Where an antibody meets ATP synthase subunit delta

The surface this binder covers is mostly helical. A greasy strip of leucines and a phenylalanine runs through it, bordered by lysines and a few acidic residues. The target is ATP synthase subunit delta from Lachnospiraceae, and the binder is an antibody Fv, a paired heavy and light variable domain. Nothing here was measured: the structures, and the effect of every mutation, are read from a computer model's prediction of the interface.

Target sequence: MVIKMQQTAVHNNAVVLSELPVERSEVSGVLKTIESEPLLMEFLMSPVIFYRKKEAVEKKISKAAGLSKTMTGFLLVMIRNHNERIIPDILREYLRLEDEKAGILKAELFYTDEGNLEADKKKAKASLEKLFPDAKFDFAVHQDKNLIGGYLVRCKNFEIDRSYKGQLRQLQNKLYGR

Starting binder, heavy then light chain: VH: QVQLVQSGAEVKKPGSSVKVSCKASGGTLLLRPVSWVRQAPGQGLEWMGWILPVLEKTNYAQKFQGRVIITADESSNTAYMELNSLKSEDTAVYYCAKKRDPDLNDDSDEYYSGLDIWGQGTMVTVSS VL: DIVLTQTPLSLPVSLGDQASISCRSSQSLVDSKGNTELHWYLQKPGQSPKLLIYKVSNRFSGVPDRFSGSGSGTDFTLKISRVEAEDLGVYFCSQDLGGKTITFGAGTKLELK

The two are predicted to dock like this:
Amino acid sequence: MVIKMQQTAVHNNAVVLSELPVERSEVSGVLKTIESEPLLMEFLMSPVIFYRKKEAVEKKISKAAGLSKTMTGFLLVMIRNHNERIIPDILREYLRLEDEKAGILKAELFYTDEGNLEADKKKAKASLEKLFPDAKFDFAVHQDKNLIGGYLVRCKNFEIDRSYKGQLRQLQNKLYGR
Amino acid sequence: QVQLVQSGAEVKKPGSSVKVSCKASGGTLLLRPVSWVRQAPGQGLEWMGWILPVLEKTNYAQKFQGRVIITADESSNTAYMELNSLKSEDTAVYYCAKKRDPDLNDDSDEYYSGLDIWGQGTMVTVSS
Amino acid sequence: DIVLTQTPLSLPVSLGDQASISCRSSQSLVDSKGNTELHWYLQKPGQSPKLLIYKVSNRFSGVPDRFSGSGSGTDFTLKISRVEAEDLGVYFCSQDLGGKTITFGAGTKLELK
């Protein structure tokens, strides 16, 4: 799957959210709630469920998650405007924007062997510190056995590929001009 | 920290129904599925179904479809399992179980995996 | 329906023995995100089941490191490097692929010879 370009609607709504009196923690909390139970988004995205029912469910989710009135209102407006599909992307973009304001960079580490995870993380951090010397890093770690061995780290628009899959691809490209 | 406490043991006659309760404390049942799992004496574990209370959405194992009704009461933070048309082979310990709620301060996926919170079990005996 | 086949059904051991329990799935347990949704539970006599290993190889909180899980796709193994008295009971593998249904293996009773 091609990495999707950040949509203008996602970014614009995340900026709106960043200008509202909401706490980063409540935005992070509702995103984690939605991501932990995929059935919730499956319900909200269903074309056969009336929006009044979707709004009623969202109010229950918001209450159970302890969301502010403002945060709840934002989510209800998204549902009313048929934007429920992009809600998770909006919340992720908001968190990214808030972390940039705080000088915290999100880094994704893809590793192959859990036994090497701490060593790979240390190496990835050192490499990122060369690129972003004054930044703090918030690592999200993912296992990806398709890399065959080694690791891959992504941060902002940089990718550092230390995987065996990447080394094989580079060799293949040199041999065949691809 | 969520605890699940079930209703007490029951003795039932064949053809009747039983309704077992599962009350949560230390957290809400609302946002994650609550499963019911039974175990006949000396036998293995058998999943019966779950409810996701916020959606009022249920999913039942095919073996129990038509005989089991799983419900939840949001105000009492309690899930219920009702099994109808009881037979002697329905004699079992009935458990409620769920996955732990996500920790908002932890990005680990460990809280999204496996049934890590179990009730104490409710013995239901079906005999004439 | 996804069927999980455990072997052996009974595993007599002496304390200090190494133990190995197999679980085979009728279909792959890898989800669209690359997670393998195979879990192990231990049920001690008179107790509710307790989560032991989640997603093939991850020890749940408080589980000793003598327990290890491995496998991929359809074939999975739980190993106990040195069996202790507290490890006796019935071990179940379980799947919850896609969050729709849950299946358990028939169980493996770990018991003293």
């Amino acid at each position: 799957m091609v990495i999707k370009m950040q949509q203008t609607a996602v970014h614009n709504n995340a900026v709106v959210l960043s200008e509202l009196p909401v706490e980063r923690s409540e935005v992070s909390g509702v995103l984690k709630t939605i991501e932990s139970e995929p059935l919730l988004m499956e319900f909200l995205m269903s074309p056969v469920i009336f929006y009044r029912k979707k709004e009623a469910v969202e109010k229950k989710i918001s209450k159970a998650a302890g969301l502010s009135k403002t945060m709840t209102g934002f989510l209800l407006v998204m549902i009313r405007n048929h934007n429920e599909r992009i809600i998770p992307d909006i919340l992720r973009e908001y968190l990214r924007l808030e972390d940039e304001k705080a000088g915290i960079l999100k880094a994704e580490l893809f590793y192959t062997d859990e036994g090497n995870l701490e060593a790979d993380k240390k190496k990835a951090k050192a490499s990122l510190e060369k690129l972003f010397p004054d930044a703090k890093f918030d690592f999200a770690v993912h296992q990806d056995k398709n890399l065959i061995g080694g690791y891959l780290v992504r941060c902002k628009n940089f990718e550092i590929d230390r995987s065996y899959k990447g080394q094989l691809r580079q060799l293949q490209n040199k041999l065949y001009g691809r | 920290q969520v605890q699940l406490v079930q209703s007490g043991a029951e003795v039932k006659k064949p053809g009747s129904s039983v309704k077992v309760s599962c009350k949560a404390s230390g957290g809400t049942l609302l946002l994650r599925p609550v499963s019911w799992v039974r175990q006949a004496p000396g036998q293995g574990l058998e999943w019966m179904g779950w409810i996701l209370p916020v959606l009022e959405k249920t999913n039942y194992a095919q073996k129990f479809q038509g005989r089991v009704i799983i419900t939840a009461d949001e105000s009492s933070n309690t899930a219920y399992m009702e099994l109808n048309s009881l037979k002697s082979e329905d004699t079992a310990v009935y458990y409620c179980a769920k996955k732990r709620d996500p920790d908002l301060n932890d990005d680990s996926d460990e809280y999204y995996s496996g049934l890590d919170i179990w009730g104490q079990g409710t013995m239901v005996t079906v005999s004439s | 329906d996804i069927v999980l086949t455990q072997t052996p059904l009974s595993l007599p051991v002496s304390l200090g023995d190494q133990a190995s329990i197999s679980c085979r799935s009728s279909q792959s347990l890898v989800d669209s995100k690359g997670n393998t949704e195979l879990h192990w539970y231990l049920q001690k006599p008179g107790q509710s089941p307790k989560l032991l290993i989640y997603k093939v190889s991850n020890r749940f909180s408080g589980v000793p490191d003598r327990f290890s899980g491995s496998g991929s796709g359809t074939d999975f193994t739980l190993k106990i490097s040195r069996v202790e008295a507290e490890d006796l009971g019935v071990y179940f593998c379980s799947q919850d692929l896609g969050g729709k249904t849950i299946t358990f293996g028939a169980g493996t009773k770990l018991e003293l010879k």

Residues are numbered sequentially along each chain. The prefixes H: and L: mark the binder's heavy and light chains; a residue without a prefix belongs to the target.

In the starting model the heavy chain does most of the work. From CDR-H2, H:L55 packs against L39, L40, F43 and V57, H:W50 and H:L52 rest on L39, and H:V54 lies along K60. From CDR-H1, H:L30 covers K60, H:L31 covers I61 and A64, and H:R32 forms a salt bridge with E37. CDR-H3 gathers around K32. Each mutant below is built on the best design so far, which at first is this starting binder.

Mutant 1. Problem: Is the variant with H:L52I in CDR-H2 and H:S108L in CDR-H3 an improvement over the best design so far? Solution: No, it's a large step backward in the prediction, and the starting binder stays. H:I52 still packs on L39, as H:L52 did, while position 108 goes from grazing K32 to no steady contact. The binder also shifts, losing H:L30 on K60, H:P102 on S36 and the H:R32 salt bridge with E37. A new salt bridge from H:D107 to R24 apparently doesn't make up for that. Which mutation causes the shift is unclear.

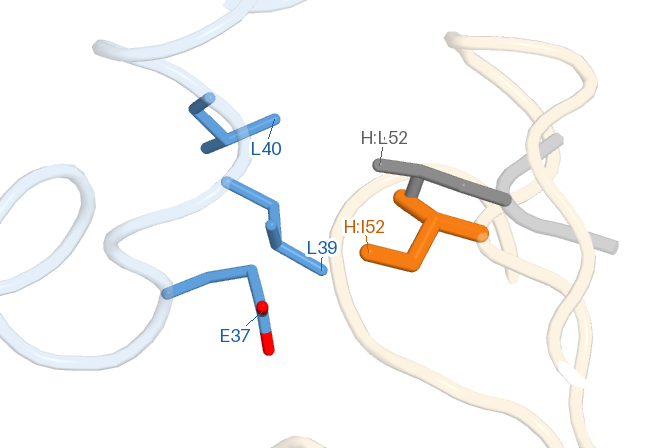
H:L52I beside the target's E37, L39 and L40, with the old side chain in gray, the new one in orange and the target's residues in blue. Throughout, dashed lines are the polar contacts of just the one model drawn; the description keeps to bonds found in a majority of the models.

Mutant 2. Problem: Good or bad for binding: H:R32Y in CDR-H1, H:L52G in CDR-H2 and H:Y112R in CDR-H3? Solution: Bad, and by a wide margin, according to the model; the starting binder is kept. H:R32 had its salt bridge with E37 and H:L52 its packing on L39, while H:Y112 had no steady contact. The model can't place the mutant reliably, so there are no new contacts to read. Tyrosine has no charge to offer E37 and glycine has no side chain to cover L39, which may both contribute.

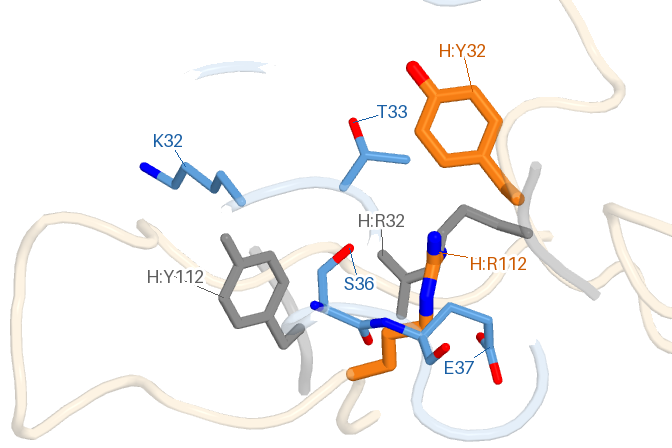
H:R32Y and H:Y112R near the target's K32, T33, S36 and E37, with the mutant laid onto the earlier design's pose.

Mutant 3. Problem: Explain what H:L104D, H:D106P and H:S108E, all in CDR-H3, do to the binding of the binder. Solution: They leave predicted binding about unchanged, so the starting binder remains the reference. H:L104 packed on G29 and K32; H:D104 only grazes S25, S28 and K32. H:D106 gave K32 a backbone H-bond, which H:P106 does not, but the neighboring H:N105 now makes one instead. H:E108 has no steady contact. That replacement bond may help offset the lost packing.

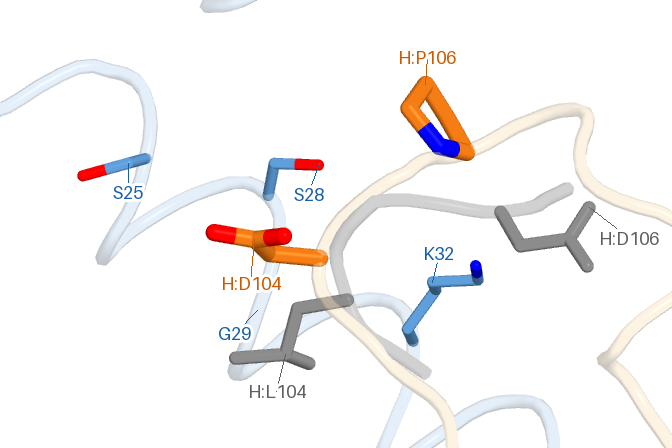
H:L104D and H:D106P near the target's S25, S28, G29 and K32.

Mutant 4. Problem: Would the variant with H:L30I in CDR-H1 and L:N58R in CDR-L2 hurt the binder's grip on the target? Solution: No, binding is expected to hold about steady, and neither mutation is carried forward. H:L30 packed on K60, whereas H:I30 has no steady contact. L:N58 touched nothing steadily, and L:R58 now lightly brushes E114, an oppositely charged partner. The lost K60 contact seems to be one the interface can spare, at least in this pairing.

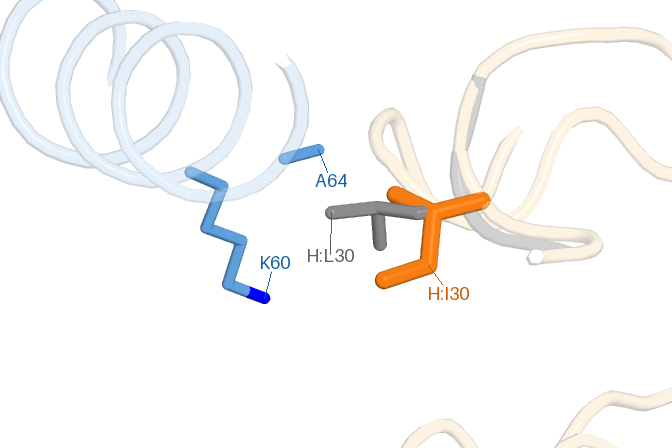
H:L30I near the target's K60 and A64.

Mutant 5. Problem: Does combining H:L30Y in CDR-H1 with H:V54N and H:E56T in CDR-H2 compromise recognition of the target? Solution: Yes, the model sees recognition as badly compromised, and the starting binder stays. H:L30 and H:V54 both packed on K60, and H:E56 sat loosely near K53 and K60. The model finds no dependable placement for the replacements. Swapping acidic glutamate for neutral threonine removes a charge that suits two lysines, but the three mutations can't be separated.

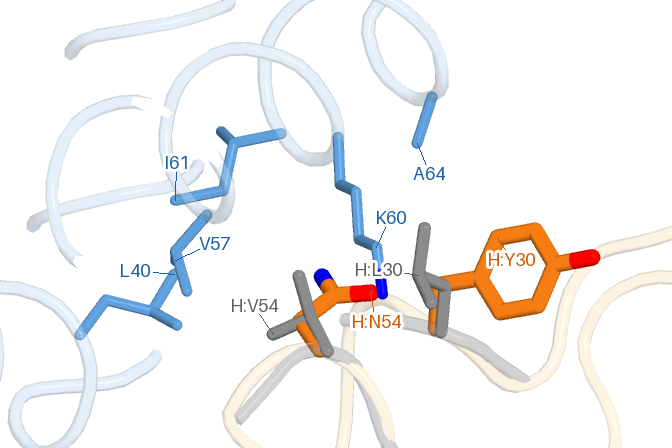
H:L30Y and H:V54N near the target's L40, V57, K60, I61 and A64, with the mutant laid onto the earlier design's pose.

Mutant 6. Problem: What do H:R32Y in CDR-H1 and H:V54L in CDR-H2 do to the binder's affinity for the target? Solution: They lower the predicted affinity sharply, and the best design so far is unchanged. Before, H:R32 paired with E37 and H:V54 packed on K60; afterward, the model can't settle where either new side chain sits. Leucine is as greasy as valine but larger, so a tight fit at position 54 is one possible factor, alongside the charge lost at position 32.

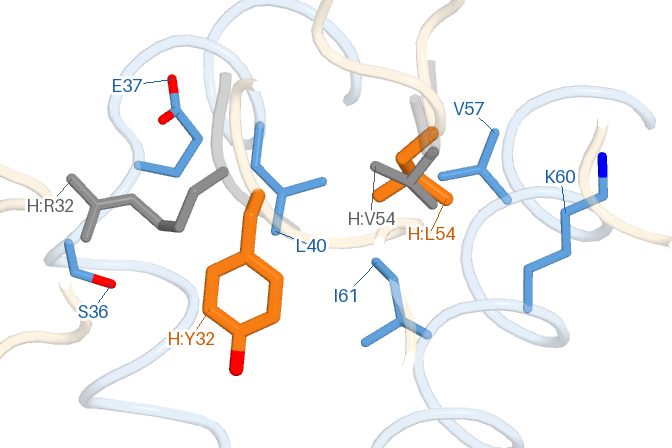
H:R32Y and H:V54L near the target's S36, E37, L40, V57, K60 and I61.

Mutant 7. Problem: Is the variant with H:L30Y in CDR-H1 and H:V54D in CDR-H2 an improvement over the best design so far? Solution: No, it's predicted to be a large step backward, and the starting binder holds its place. Both original side chains packed on K60, and neither replacement gets a trustworthy position in the model. Aspartate could in principle attract a lysine, so charge alone doesn't explain this result, and the old contacts don't show which mutation matters more.

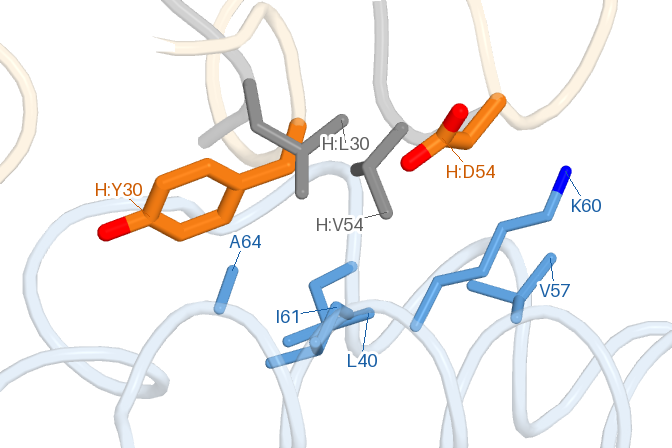
H:L30Y and H:V54D near the target's L40, V57, K60, I61 and A64.

Mutant 8. Problem: Good or bad for binding: H:R32N in CDR-H1 with H:L104F and H:D106N in CDR-H3? Solution: Neither good nor bad; the prediction is about level, and the starting binder is retained. The binder shifts. H:R32 loses its salt bridge with E37, and H:N32 merely brushes S36. H:F104 trades packing on G29 and K32 for G29, V30, A65 and L67, with backbone H-bonds to S25 and E26. H:D106 and H:D103 no longer give K32 their backbone H-bonds, and H:N106 only grazes S25. The large aromatic ring's new greasy contacts may balance the losses.

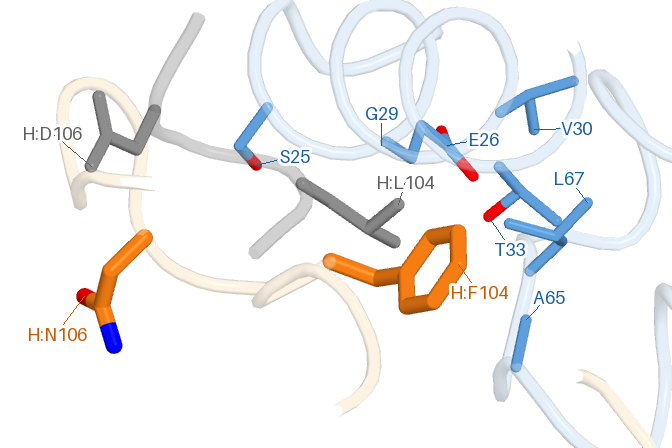
H:L104F and H:D106N near the target's S25, E26, G29, V30, T33, A65 and L67, with the old binder laid onto the new pose.

Mutant 9. Problem: Explain what H:L104Y and H:D106N, both in CDR-H3, do to the binding of the binder. Solution: They leave it about unchanged, as far as the model can tell, and are not carried forward. H:Y104 keeps the packing on G29 and K32 that H:L104 had and adds an H-bond to T33. H:N106 keeps the backbone H-bond to K32, as a bond made by the backbone can survive a side-chain swap. With the old contacts intact, a level result is unsurprising, though the extra H-bond brings no visible gain.

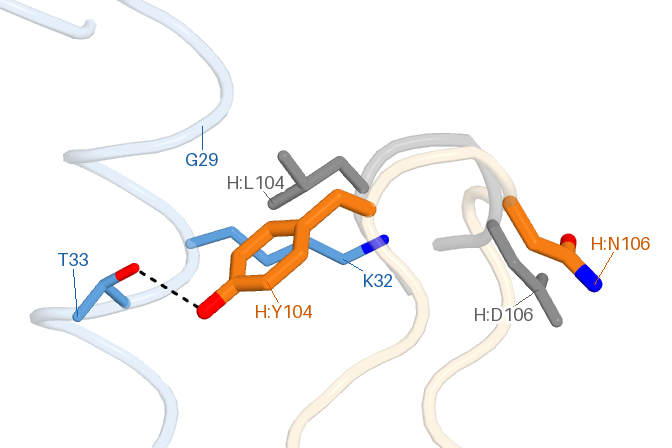
H:L104Y and H:D106N near the target's G29, K32 and T33.

Mutant 10. Problem: Would the variant with H:R32F in CDR-H1 and H:L55Y and H:E56Q in CDR-H2 hurt the binder's grip on the target? Solution: Yes, it's expected to weaken binding greatly, so the starting binder stays. H:L55 had the broadest greasy contact, across L39, L40, F43 and V57; H:R32 paired with E37, and H:E56 sat near K53 and K60. None of the replacements is placed with confidence. A bulkier, more polar tyrosine may suit the leucine's pocket poorly, but two charges disappear as well.

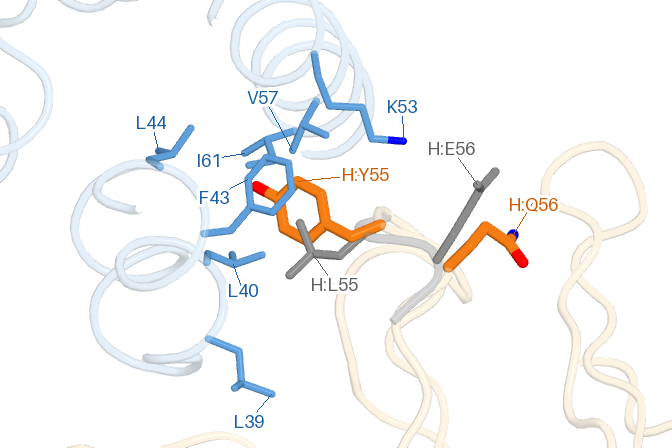
H:L55Y and H:E56Q near the target's L39, L40, F43, L44, K53, V57 and I61, with the mutant laid onto the earlier design's pose.

Mutant 11. Problem: Does combining H:L52A, H:V54I and H:L55P, all in CDR-H2, compromise recognition of the target? Solution: Yes, recognition is predicted to suffer severely, and the best design so far is still the starting binder. H:L52 packed on L39, H:V54 on K60, and H:L55 on L39, L40, F43 and V57. The model offers no reliable pose for the new loop. Alanine and proline are both smaller than leucine, so lost greasy cover is a reasonable suspicion.

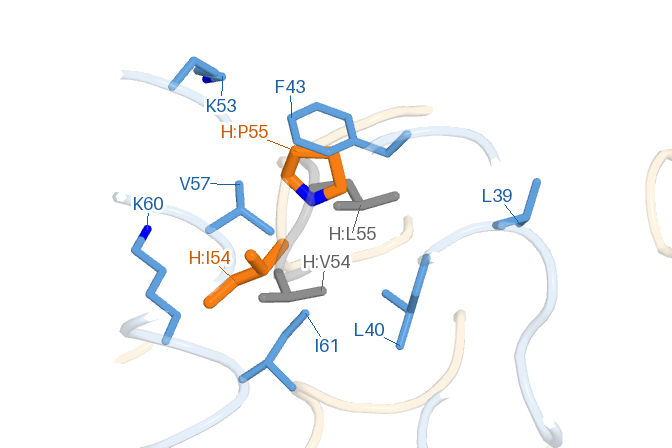
H:V54I and H:L55P near the target's L39, L40, F43, K53, V57, K60 and I61, with the mutant laid onto the earlier design's pose.

Mutant 12. Problem: What do H:D107E and H:S113E, both in CDR-H3, do to the binder's affinity for the target? Solution: They raise the predicted affinity, and both mutations are carried forward in a new best design. H:D107 sat near D138, a like charge. H:E107 instead forms a salt bridge with R24, an H-bond to S28 and a backbone H-bond to K32, while H:D103 gives up its own bond to K32. Position 113 has no steady contact before or after. Glutamate keeps the negative charge on a longer side chain, which may help it reach R24.

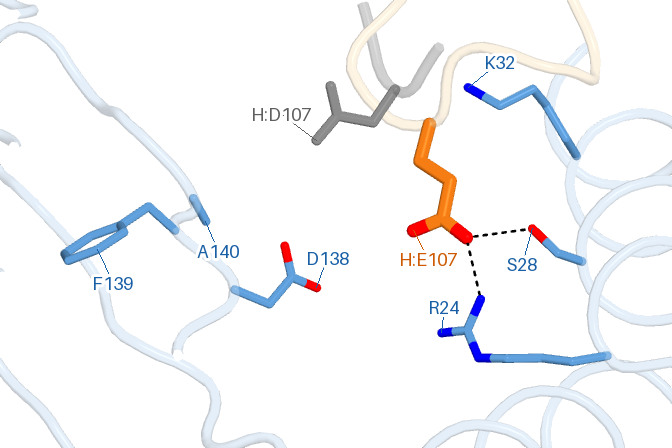
H:D107E near the target's R24, S28, K32, D138, F139 and A140.

Mutant 13. Problem: Is the variant with H:V54Q and H:L55Y, neighbors in CDR-H2, an improvement over the best design so far? Solution: No, the model calls it a big step backward, and mutant 12 remains the best. In that design H:V54 packs on K60 and H:L55 on L40, F43 and V57; the replacements have no dependable placement. Both are more polar than what they replace, a likely drawback against a greasy strip, though the pair can't be split.

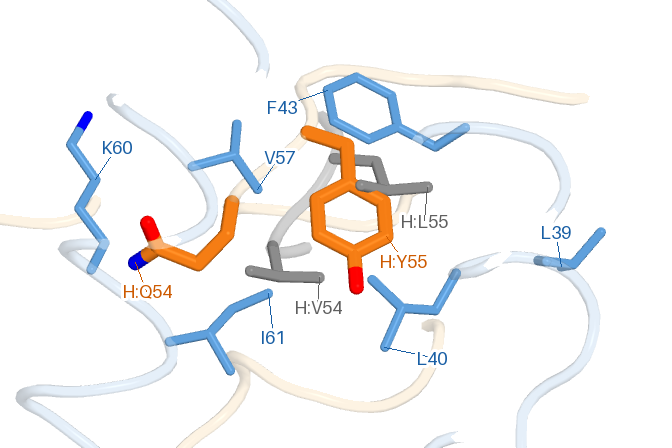
H:V54Q and H:L55Y near the target's L39, L40, F43, V57, K60 and I61.

Mutant 14. Problem: Good or bad for binding: H:L52V and H:L55P, both in CDR-H2? Solution: Bad, with a large predicted loss, so mutant 12 is kept. H:L52 packed on L39 and H:L55 on L40, F43 and V57, and the model can't say with confidence where the new side chains go. Both are smaller than leucine, so they may leave the strip less well covered.

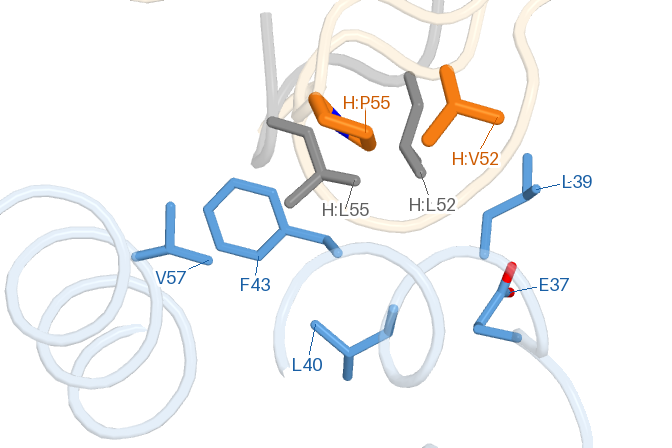
H:L52V and H:L55P near the target's E37, L39, L40, F43 and V57.

Mutant 15. Problem: Explain what H:L52F in CDR-H2 does to the binding of the binder, together with H:L104F and H:Y111N in CDR-H3. Solution: The set is predicted to enhance binding, and all three mutations are carried forward. H:L52 touched only L39, while H:F52 packs on E37, L39 and L40. H:F104 swaps K32 for A65 and L67 and keeps G29. H:N111, like H:Y111, has no steady contact. Nearby, H:V54 gains I61, H:L55 trades V57 for L39, and H:E56 forms a salt bridge with K53; H:P102 loses S36. Larger aromatic rings covering more greasy surface is the likely theme, but no mutant isolates any one of the three.

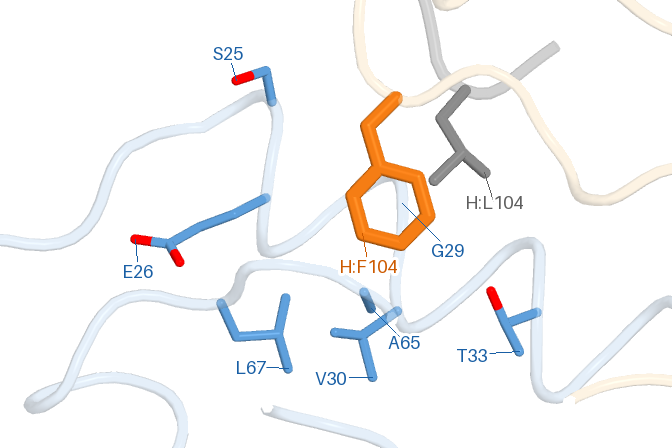
H:L104F near the target's S25, E26, G29, V30, T33, A65 and L67.

The overall best is mutant 15, predicted to bind better than the starting binder. It carries H:L52F, H:L104F, H:D107E, H:Y111N and H:S113E.

Final sequence, heavy then light chain: VH: QVQLVQSGAEVKKPGSSVKVSCKASGGTLLLRPVSWVRQAPGQGLEWMGWIFPVLEKTNYAQKFQGRVIITADESSNTAYMELNSLKSEDTAVYYCAKKRDPDFNDESDENYEGLDIWGQGTMVTVSS VL: DIVLTQTPLSLPVSLGDQASISCRSSQSLVDSKGNTELHWYLQKPGQSPKLLIYKVSNRFSGVPDRFSGSGSGTDFTLKISRVEAEDLGVYFCSQDLGGKTITFGAGTKLELK

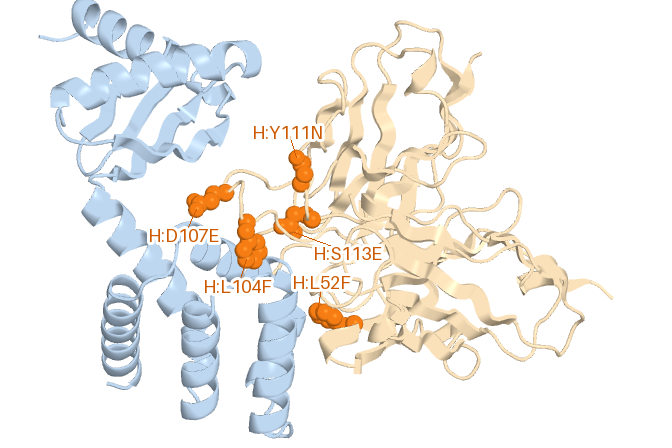
The whole final complex, with the target in pale blue, the binder in pale orange and the side chains that differ from the start as orange spheres.

What this target wants from a binder

The predictions favor a greasy CDR-H2 laid over L39, L40 and F43. Position H:55 is best left as leucine: tyrosine and proline both appear only in mutants that fall sharply. At H:52, a large aromatic side chain looks best, while isoleucine, valine, alanine and glycine all sit in losing combinations. H:V54 is also best left alone, since polar, acidic and even greasy replacements all coincide with large losses, though never on their own.

Around the strip, charges should be matched. An acidic residue at H:107 with the reach of glutamate suits R24, and H:E56 suits K53. Arginine at H:32 pairs with E37; tyrosine and phenylalanine there accompany steep losses, yet asparagine is tolerated in one combination, so the salt bridge may not be essential.

Other positions are more forgiving. H:104 accepts several side chains, with phenylalanine part of the best design, and H:106 tolerates proline or asparagine. H:L30 can become isoleucine without apparent harm, but tyrosine there is a risk. The light chain plays a small part, mainly a salt bridge from L:R59 to E114. Above all, the predictions advise against shrinking the greasy side chains of CDR-H2 or making them polar.